The target was a GyrI-like domain-containing protein from Bacillales. Its binding site combined two helical stretches with neighbouring loops and strands, and the starting design was a 69-residue minibinder. All structures and binding effects described here were predicted by computation rather than measured in a laboratory.

Target sequence: MYSEKEVREVGELKLVGYRILCEGDQYIVEIPKASLRLQEMVADIPYVVNPSQQFGAFVVDSVPENDGYWICVEVKEFGDNPDDFVQLTIPPQRYAVVRYNGPNDKIREAYSDLHAWMEENQYTRRMDAWHVEKFHSWEDRENIDVELFDTIA

Starting binder sequence: GKEKKKAFVAFLKKLAEENAENPDEEFEEFVEEYGVTEEEKEKFGRVLVAYFNYGPFIRRKAVKDLLEN

The predicted pose of the binder on its target:
Amino acid sequence: MYSEKEVREVGELKLVGYRILCEGDQYIVEIPKASLRLQEMVADIPYVVNPSQQFGAFVVDSVPENDGYWICVEVKEFGDNPDDFVQLTIPPQRYAVVRYNGPNDKIREAYSDLHAWMEENQYTRRMDAWHVEKFHSWEDRENIDVELFDTIA
Amino acid sequence: GKEKKKAFVAFLKKLAEENAENPDEEFEEFVEEYGVTEEEKEKFGRVLVAYFNYGPFIRRKAVKDLLEN
């Protein structure tokens, strides 16, 4: 099930969590592990906006300094965090957005639907900027709830 | 080897272009046809899952790493 697609301007995002950098076929294993640990540790992170939400962030055409997948929570401001957490600031950006609710294994179709809409409306993806996946619910693999944020020019 | 990995990526792209309903059944046929070992099958299986069941980051990383290693 998809929402209507829209363009959304989002201000600066402050994120705290884990940077995952591993062999390409291991992200399907390592991201859920990091997500679970983040969930266990979220009470130790000051200024969390919503501890029931997690944010995925990545750059498509990455360079070594921004390679990997970040799995994080949003904070109002940065405070003192456990040593194994990283901080990420995403600048104000424009996004093509769709909210998907359904089985996790259909997320590819949600992205395909969003990308088709973007092409139809002549929005160009920014491949060198941060893209975002905002998870509202993800533990039930048959019924995830995620907003997909494709960054546009 | 490298030939088998390239054949597998071509197989994934063909399935995607054809909107295959049962990628797992097609994968078992690929395994039999190309003599995929049990060790290779485990890795190829993770790449298949990444390719069809996940978004662009995971899909891109799984394919890129497979072809480069």

Every substitution was made in the binder. Each round began from the running best, initially the starting design, and was compared with it.

Round 1 introduced leucine in place of Ile58, glutamate in place of Lys61 and tryptophan in place of Ala62, and the modelled interaction became much weaker. These helix 4 residues had respectively packed against target Ile31, formed a salt bridge with target Asp67 and grazed target Gly24 and Asp25. The variant had no reliable pose. Charge repulsion or crowding could have contributed, but the effects were not separable.

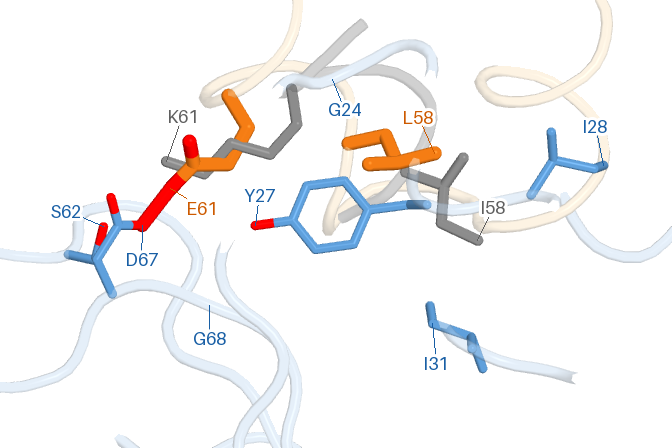
Glutamate in place of Lys61 and leucine in place of Ile58 near target Tyr27, Ile31 and Asp67, with old side chains gray, new ones orange and target residues blue. The close-ups each come from a single predicted structure, whose polar contacts are dashed; the text counts only contacts that most of the models share.

In round 2, valine in place of Gly55 was predicted to be deleterious. This loop glycine had lightly touched target Ile107 and Tyr111. Valine packed against target Ile107 and Glu133, but binder Arg46, Asn53 and Tyr54 lost contacts, suggesting that a side chain here disturbed the surrounding fit.

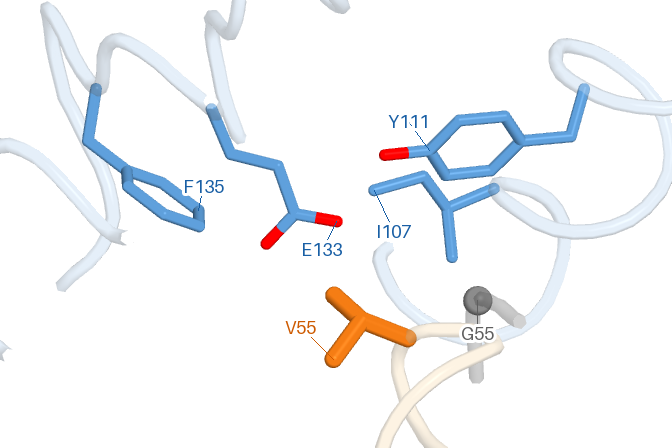
Valine in place of Gly55 near target Ile107, Tyr111 and Glu133.

Round 3 put tyrosine in place of Phe57, and the modelled interaction became much stronger. The ring, on helix 4, kept its packing against target Tyr27, Phe58, Gly68 and Tyr69, while hydrogen bonds appeared to target Tyr27, Asp67 and the Gly68 backbone. The added hydroxyl apparently satisfied polar groups bordering an aromatic pocket. Binder Ala16 and Asn19 also gained hydrogen bonds to target Arg108. This variant became the running best.

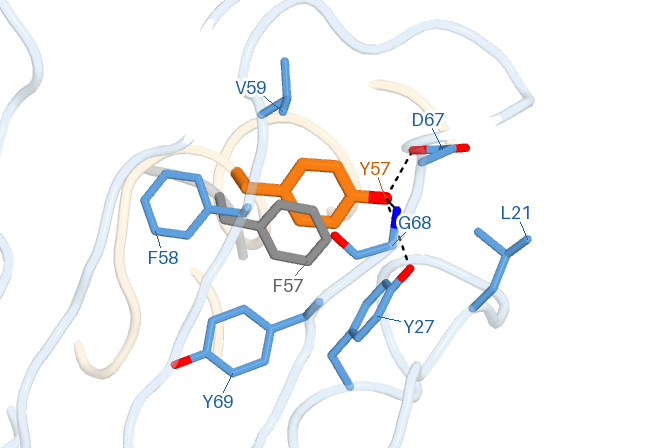
Tyrosine in place of Phe57 among target Tyr27, Phe58, Asp67, Gly68 and Tyr69.

Arginine in place of Asn19, in round 4, was predicted to be neutral. This loop position exchanged a hydrogen bond to target Arg108 for a salt bridge to target Asp113, and binder Ala16 lost its backbone hydrogen bond to Arg108. Gains and losses may have cancelled, and the substitution was not kept.

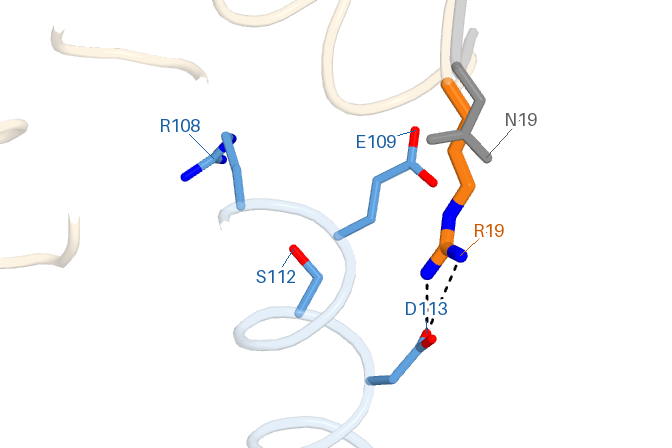
Arginine in place of Asn19 near target Arg108, Glu109 and Asp113.

With glycine in place of Ala62 in round 5, the modelled interaction weakened sharply. Alanine had only brushed target Gly24 and Asp25; glycine still brushed Gly24, while binder Asn53 lost its packing on target Asn104. These small changes hardly explained the result. Glycine may have destabilised helix 4, where a compact, helix-favoring residue seemed to fit.

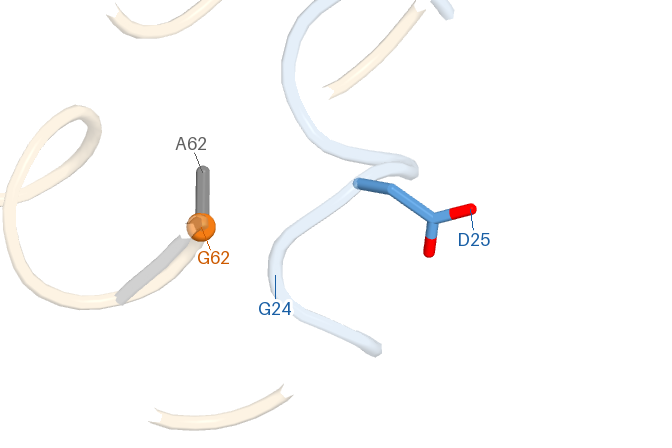
Glycine in place of Ala62 beside target Gly24 and Asp25.

Round 6 tested serine in place of Asp65, which left the modelled interaction essentially unchanged. Serine, on helix 4, replaced a like-charge approach to target Glu23 with a hydrogen bond, and binder Asn69 also bonded to Glu23. However, hydrogen bonds from position 65 to the target Gly24 backbone and from binder Asn19 to target Arg108 disappeared, perhaps offsetting the gain. Asp65 was retained.

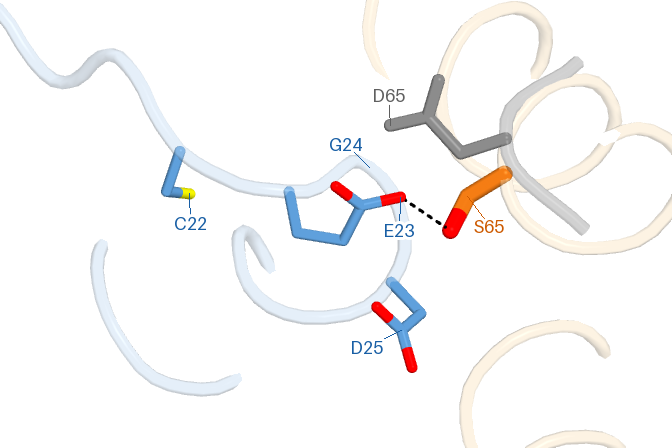
Serine in place of Asp65 near target Glu23, Gly24 and Asp25.

Round 7 combined methionine in place of Ala16, tyrosine in place of Phe52 and serine in place of Arg59, and was predicted to be strongly deleterious. The original residues, on helices 1, 3 and 4, had all packed against target Arg108. Met16 now scarcely reached it and lacked the backbone hydrogen bond, Tyr52 merely skimmed target residues 104 to 107, and Ser59 hydrogen-bonded to Arg108. Reduced packing around that arginine was a plausible cause, although no single substitution could be blamed.

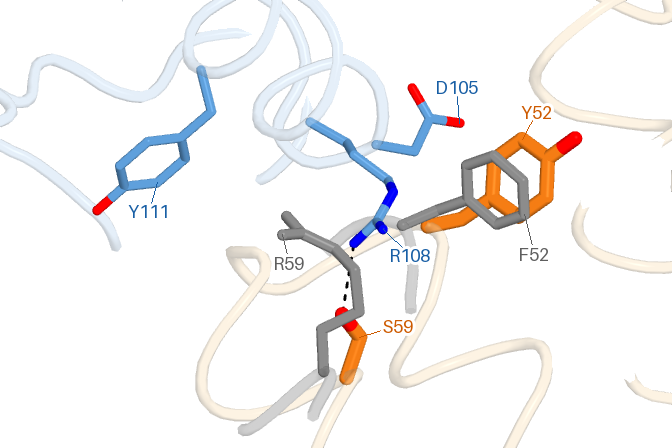
Tyrosine in place of Phe52 and serine in place of Arg59 near target Asp105, Arg108 and Tyr111.

In round 8, lysine in place of Tyr51 made the modelled interaction much weaker. The helix 3 tyrosine had packed against target Arg108, whereas lysine made only glancing contact, and binder Ala16 also lost its packing there. Aromatic rings can associate favorably with arginine, so a flexible, positively charged replacement was probably a poor match.

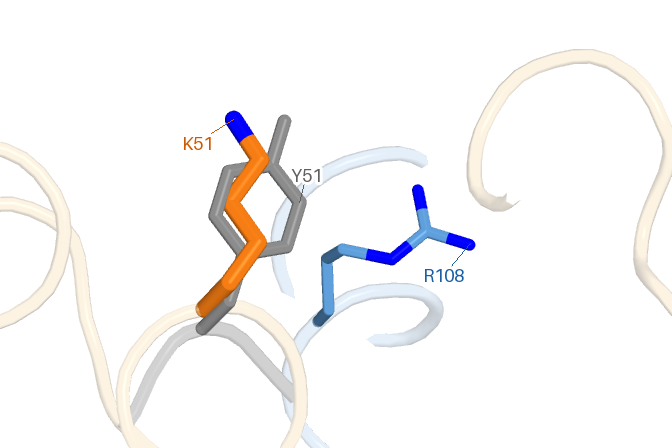
Lysine in place of Tyr51 beside target Arg108.

Valine in place of Arg46, with tryptophan in place of both Tyr51 and Phe52, was predicted to be highly deleterious in round 9. No dependable pose emerged. On helix 3, Arg46 had packed against target Ile28 and formed a salt bridge with target Asp25, which valine could not reproduce. The larger rings may also have fitted poorly around target Arg108.

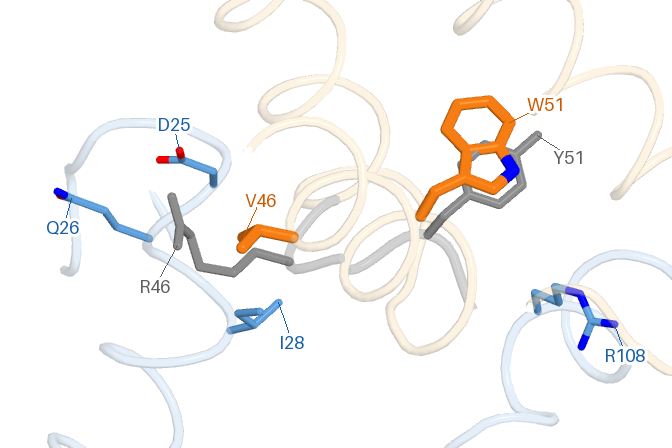
Valine in place of Arg46 and tryptophan in place of Tyr51 near target Asp25, Ile28 and Arg108.

Round 10 brought isoleucine in place of Phe52, leucine in place of Ile58 and aspartate in place of Lys61; the modelled interaction weakened greatly. Phe52 had packed on target Arg108, Ile58 had rested against target Tyr27, Ile31 and Tyr69, and Lys61 had lain near target Asp67. The variant could not be placed with confidence. As in round 1, Leu58 came with an acidic residue at 61, so their effects remained entangled.

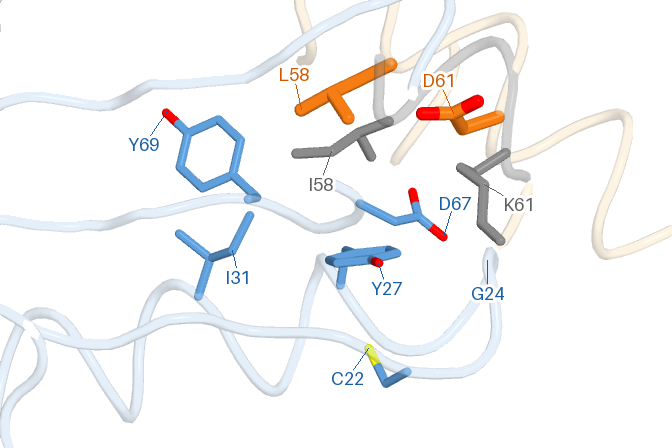
Leucine in place of Ile58 and aspartate in place of Lys61, laid onto the earlier design's pose near target Tyr27, Ile31, Asp67 and Tyr69.

For round 11, glutamine in place of Lys2, glutamate in place of Asn22 and phenylalanine in place of Tyr57 gave a much weaker modelled interaction. Binder positions 2 and 22 had no persistent target contact before or after. Phe57 kept the ring packing but lost the hydrogen bonds to target Tyr27, Asp67 and Gly68, while binder Ala16 and Asn19 lost theirs to target Arg108. This mirrored round 3, making the missing hydroxyl the likely cause.

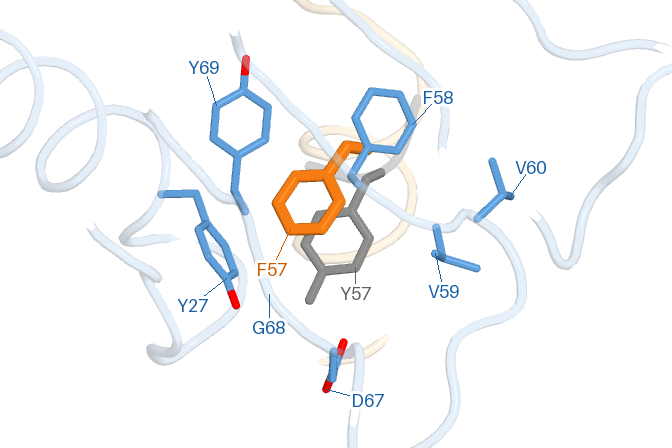
Phenylalanine in place of Tyr57 among target Tyr27, Phe58, Asp67, Gly68 and Tyr69.

Round 12 introduced methionine in place of both Ala16 and Phe52, and glutamate in place of Gly55, a combination predicted to be strongly deleterious. The binding pose became uncertain. Ala16 and Phe52 had packed on target Arg108, and Gly55 had sat near target Tyr111 and Glu133, where glutamate might have added both bulk and repulsion.

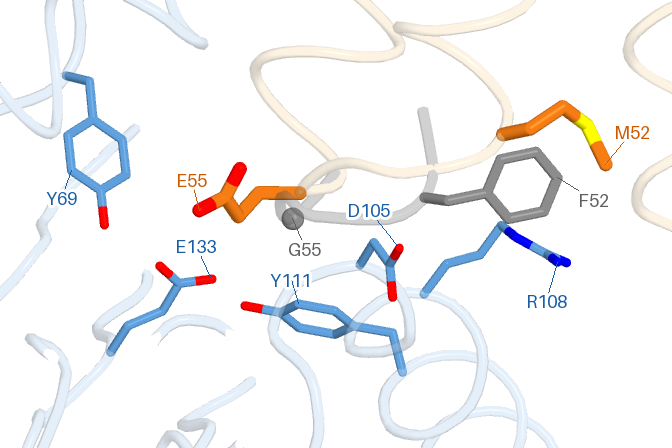
Glutamate in place of Gly55 and methionine in place of Phe52 near target Arg108, Tyr111 and Glu133.

In round 13, aspartate in place of Asn19 was predicted to be neutral. A salt bridge replaced the hydrogen bond to target Arg108, but the new charge lay close to target Glu109. These mixed charges may explain why neither arginine nor aspartate helped alone. Asn19 stayed.

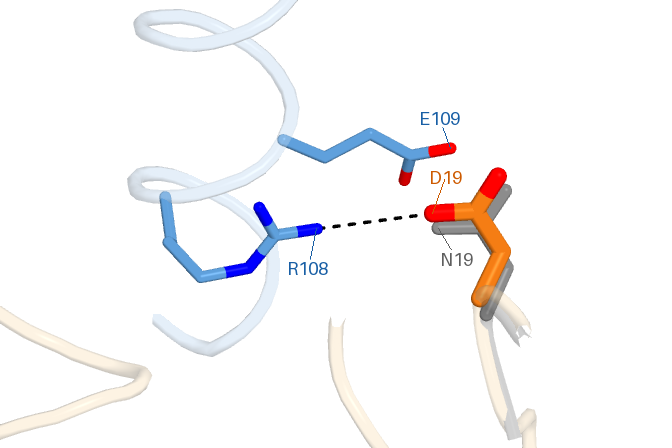
Aspartate in place of Asn19 beside target Arg108 and Glu109.

Tryptophan in place of Gly55, in round 14, greatly weakened the modelled interaction. The light contacts with target Tyr111 and Glu133 gave way to an unreliable pose. Together with the valine and glutamate variants, this suggested that the loop had little room for a side chain or needed glycine's backbone freedom.

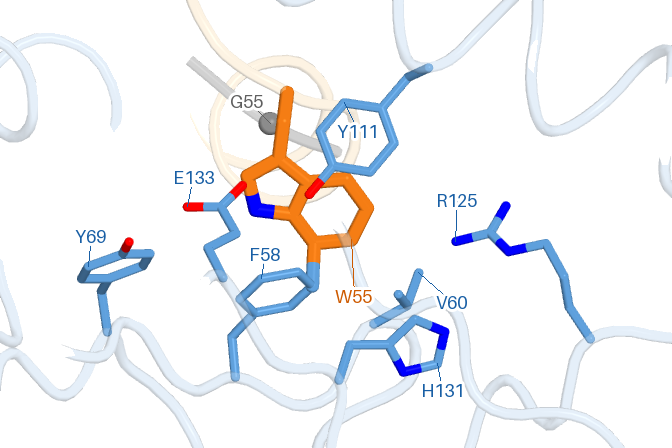
Tryptophan in place of Gly55 near target Phe58, Tyr111 and Glu133.

Round 15 placed lysine in place of Arg59, leucine in place of Arg60 and asparagine in place of Ala62, and the modelled interaction was far weaker. No pose was well supported. Arg59 had packed on target Arg108, and Ala62 had grazed target Gly24 and Asp25. Arg60 had formed a hydrogen bond to the target Val60 backbone and a salt bridge with target Asp61. A leucine side chain could supply neither, though its share of the loss was unknown.

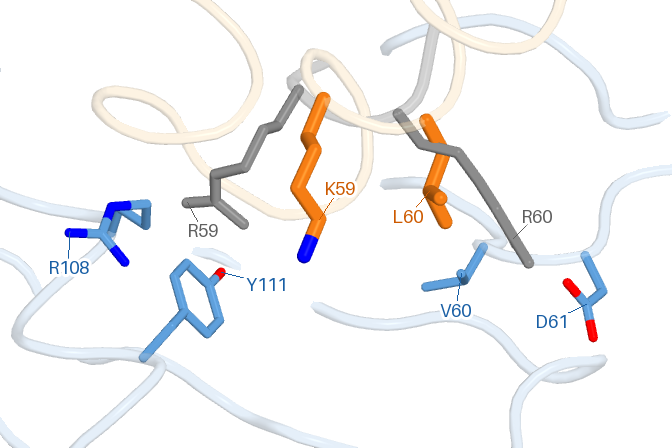
Lysine in place of Arg59 and leucine in place of Arg60 near target Val60, Asp61 and Arg108.

In round 16, glutamate in place of Arg46, asparagine in place of Arg59 and isoleucine in place of Asp65 were together predicted to be highly deleterious. Again no trustworthy pose was found. Glutamate reversed the charge that had paired with target Asp25, asparagine shortened the side chain against target Arg108, and isoleucine removed a polar partner for the target Gly24 backbone. Any of these could have contributed.

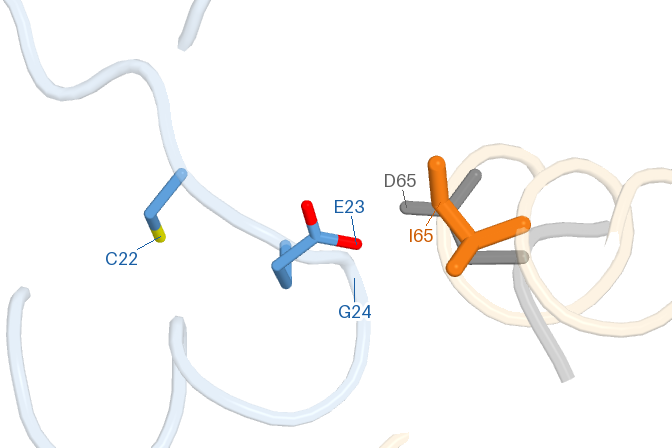
Isoleucine in place of Asp65 near target Cys22, Glu23 and Gly24.

Round 17 combined arginine in place of Asn19, leucine in place of Val36 and isoleucine in place of Val49, and the modelled interaction became stronger. Arg19 lost the hydrogen bond to target Arg108 and lay near its like charge, but formed salt bridges with target Glu109 and Asp113. Loop position 36 still had no lasting target contact, and Ile49 on helix 3 packed against target Ile28, as valine had. Arg19 alone had been predicted to be neutral, so the larger hydrophobic residues may have helped, but the credit could not be assigned. All three substitutions were kept.

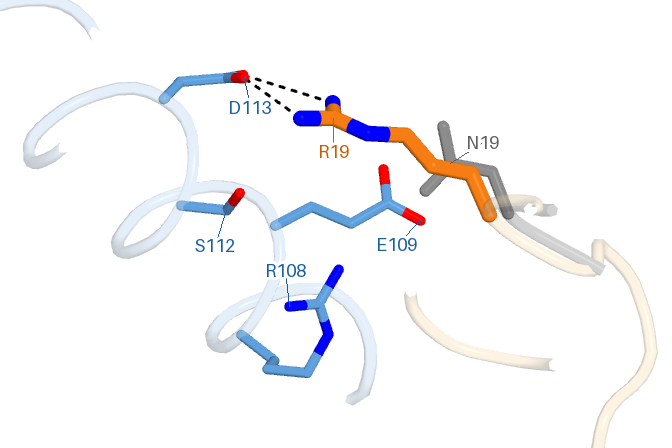
Arginine in place of Asn19 near target Arg108, Glu109 and Asp113.

The round 17 variant was the best overall, carrying Arg19, Leu36, Ile49 and Tyr57. Its interface was predicted with confidence, and its modelled interaction was much stronger than that of the starting design.

Final binder sequence: GKEKKKAFVAFLKKLAEERAENPDEEFEEFVEEYGLTEEEKEKFGRVLIAYFNYGPYIRRKAVKDLLEN

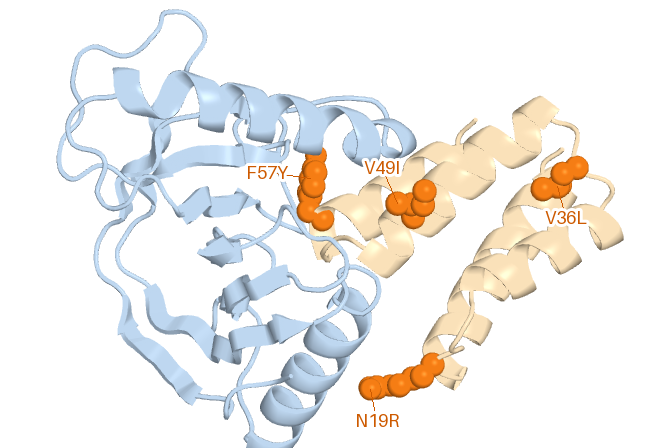
The whole final complex, with the target pale blue, the binder pale orange and side chains differing from the start as orange spheres.

The predictions most clearly favored tyrosine at binder position 57, with its ring among target Tyr27, Phe58 and Tyr69 and its hydroxyl available to the polar rim around Asp67. They also favored aromatic Tyr51 against target Arg108, glycine at binder position 55 and alanine at 62. Combined substitutions gave less direct support for keeping Ala16, Phe52 and Arg59 around target Arg108, hydrophobic Ile49 and Ile58 against target Ile28 and Ile31, and basic Arg46, Arg60 and Lys61 facing the acidic patches at target Asp25, Asp61 and Asp67. Binder positions 19 and 65 tolerated the polar alternatives tested. The predictions argued against bulk at binder position 55, glycine at 62, lysine at 51, loss of the Tyr57 hydroxyl and, more tentatively, acidic residues at 46 or 61.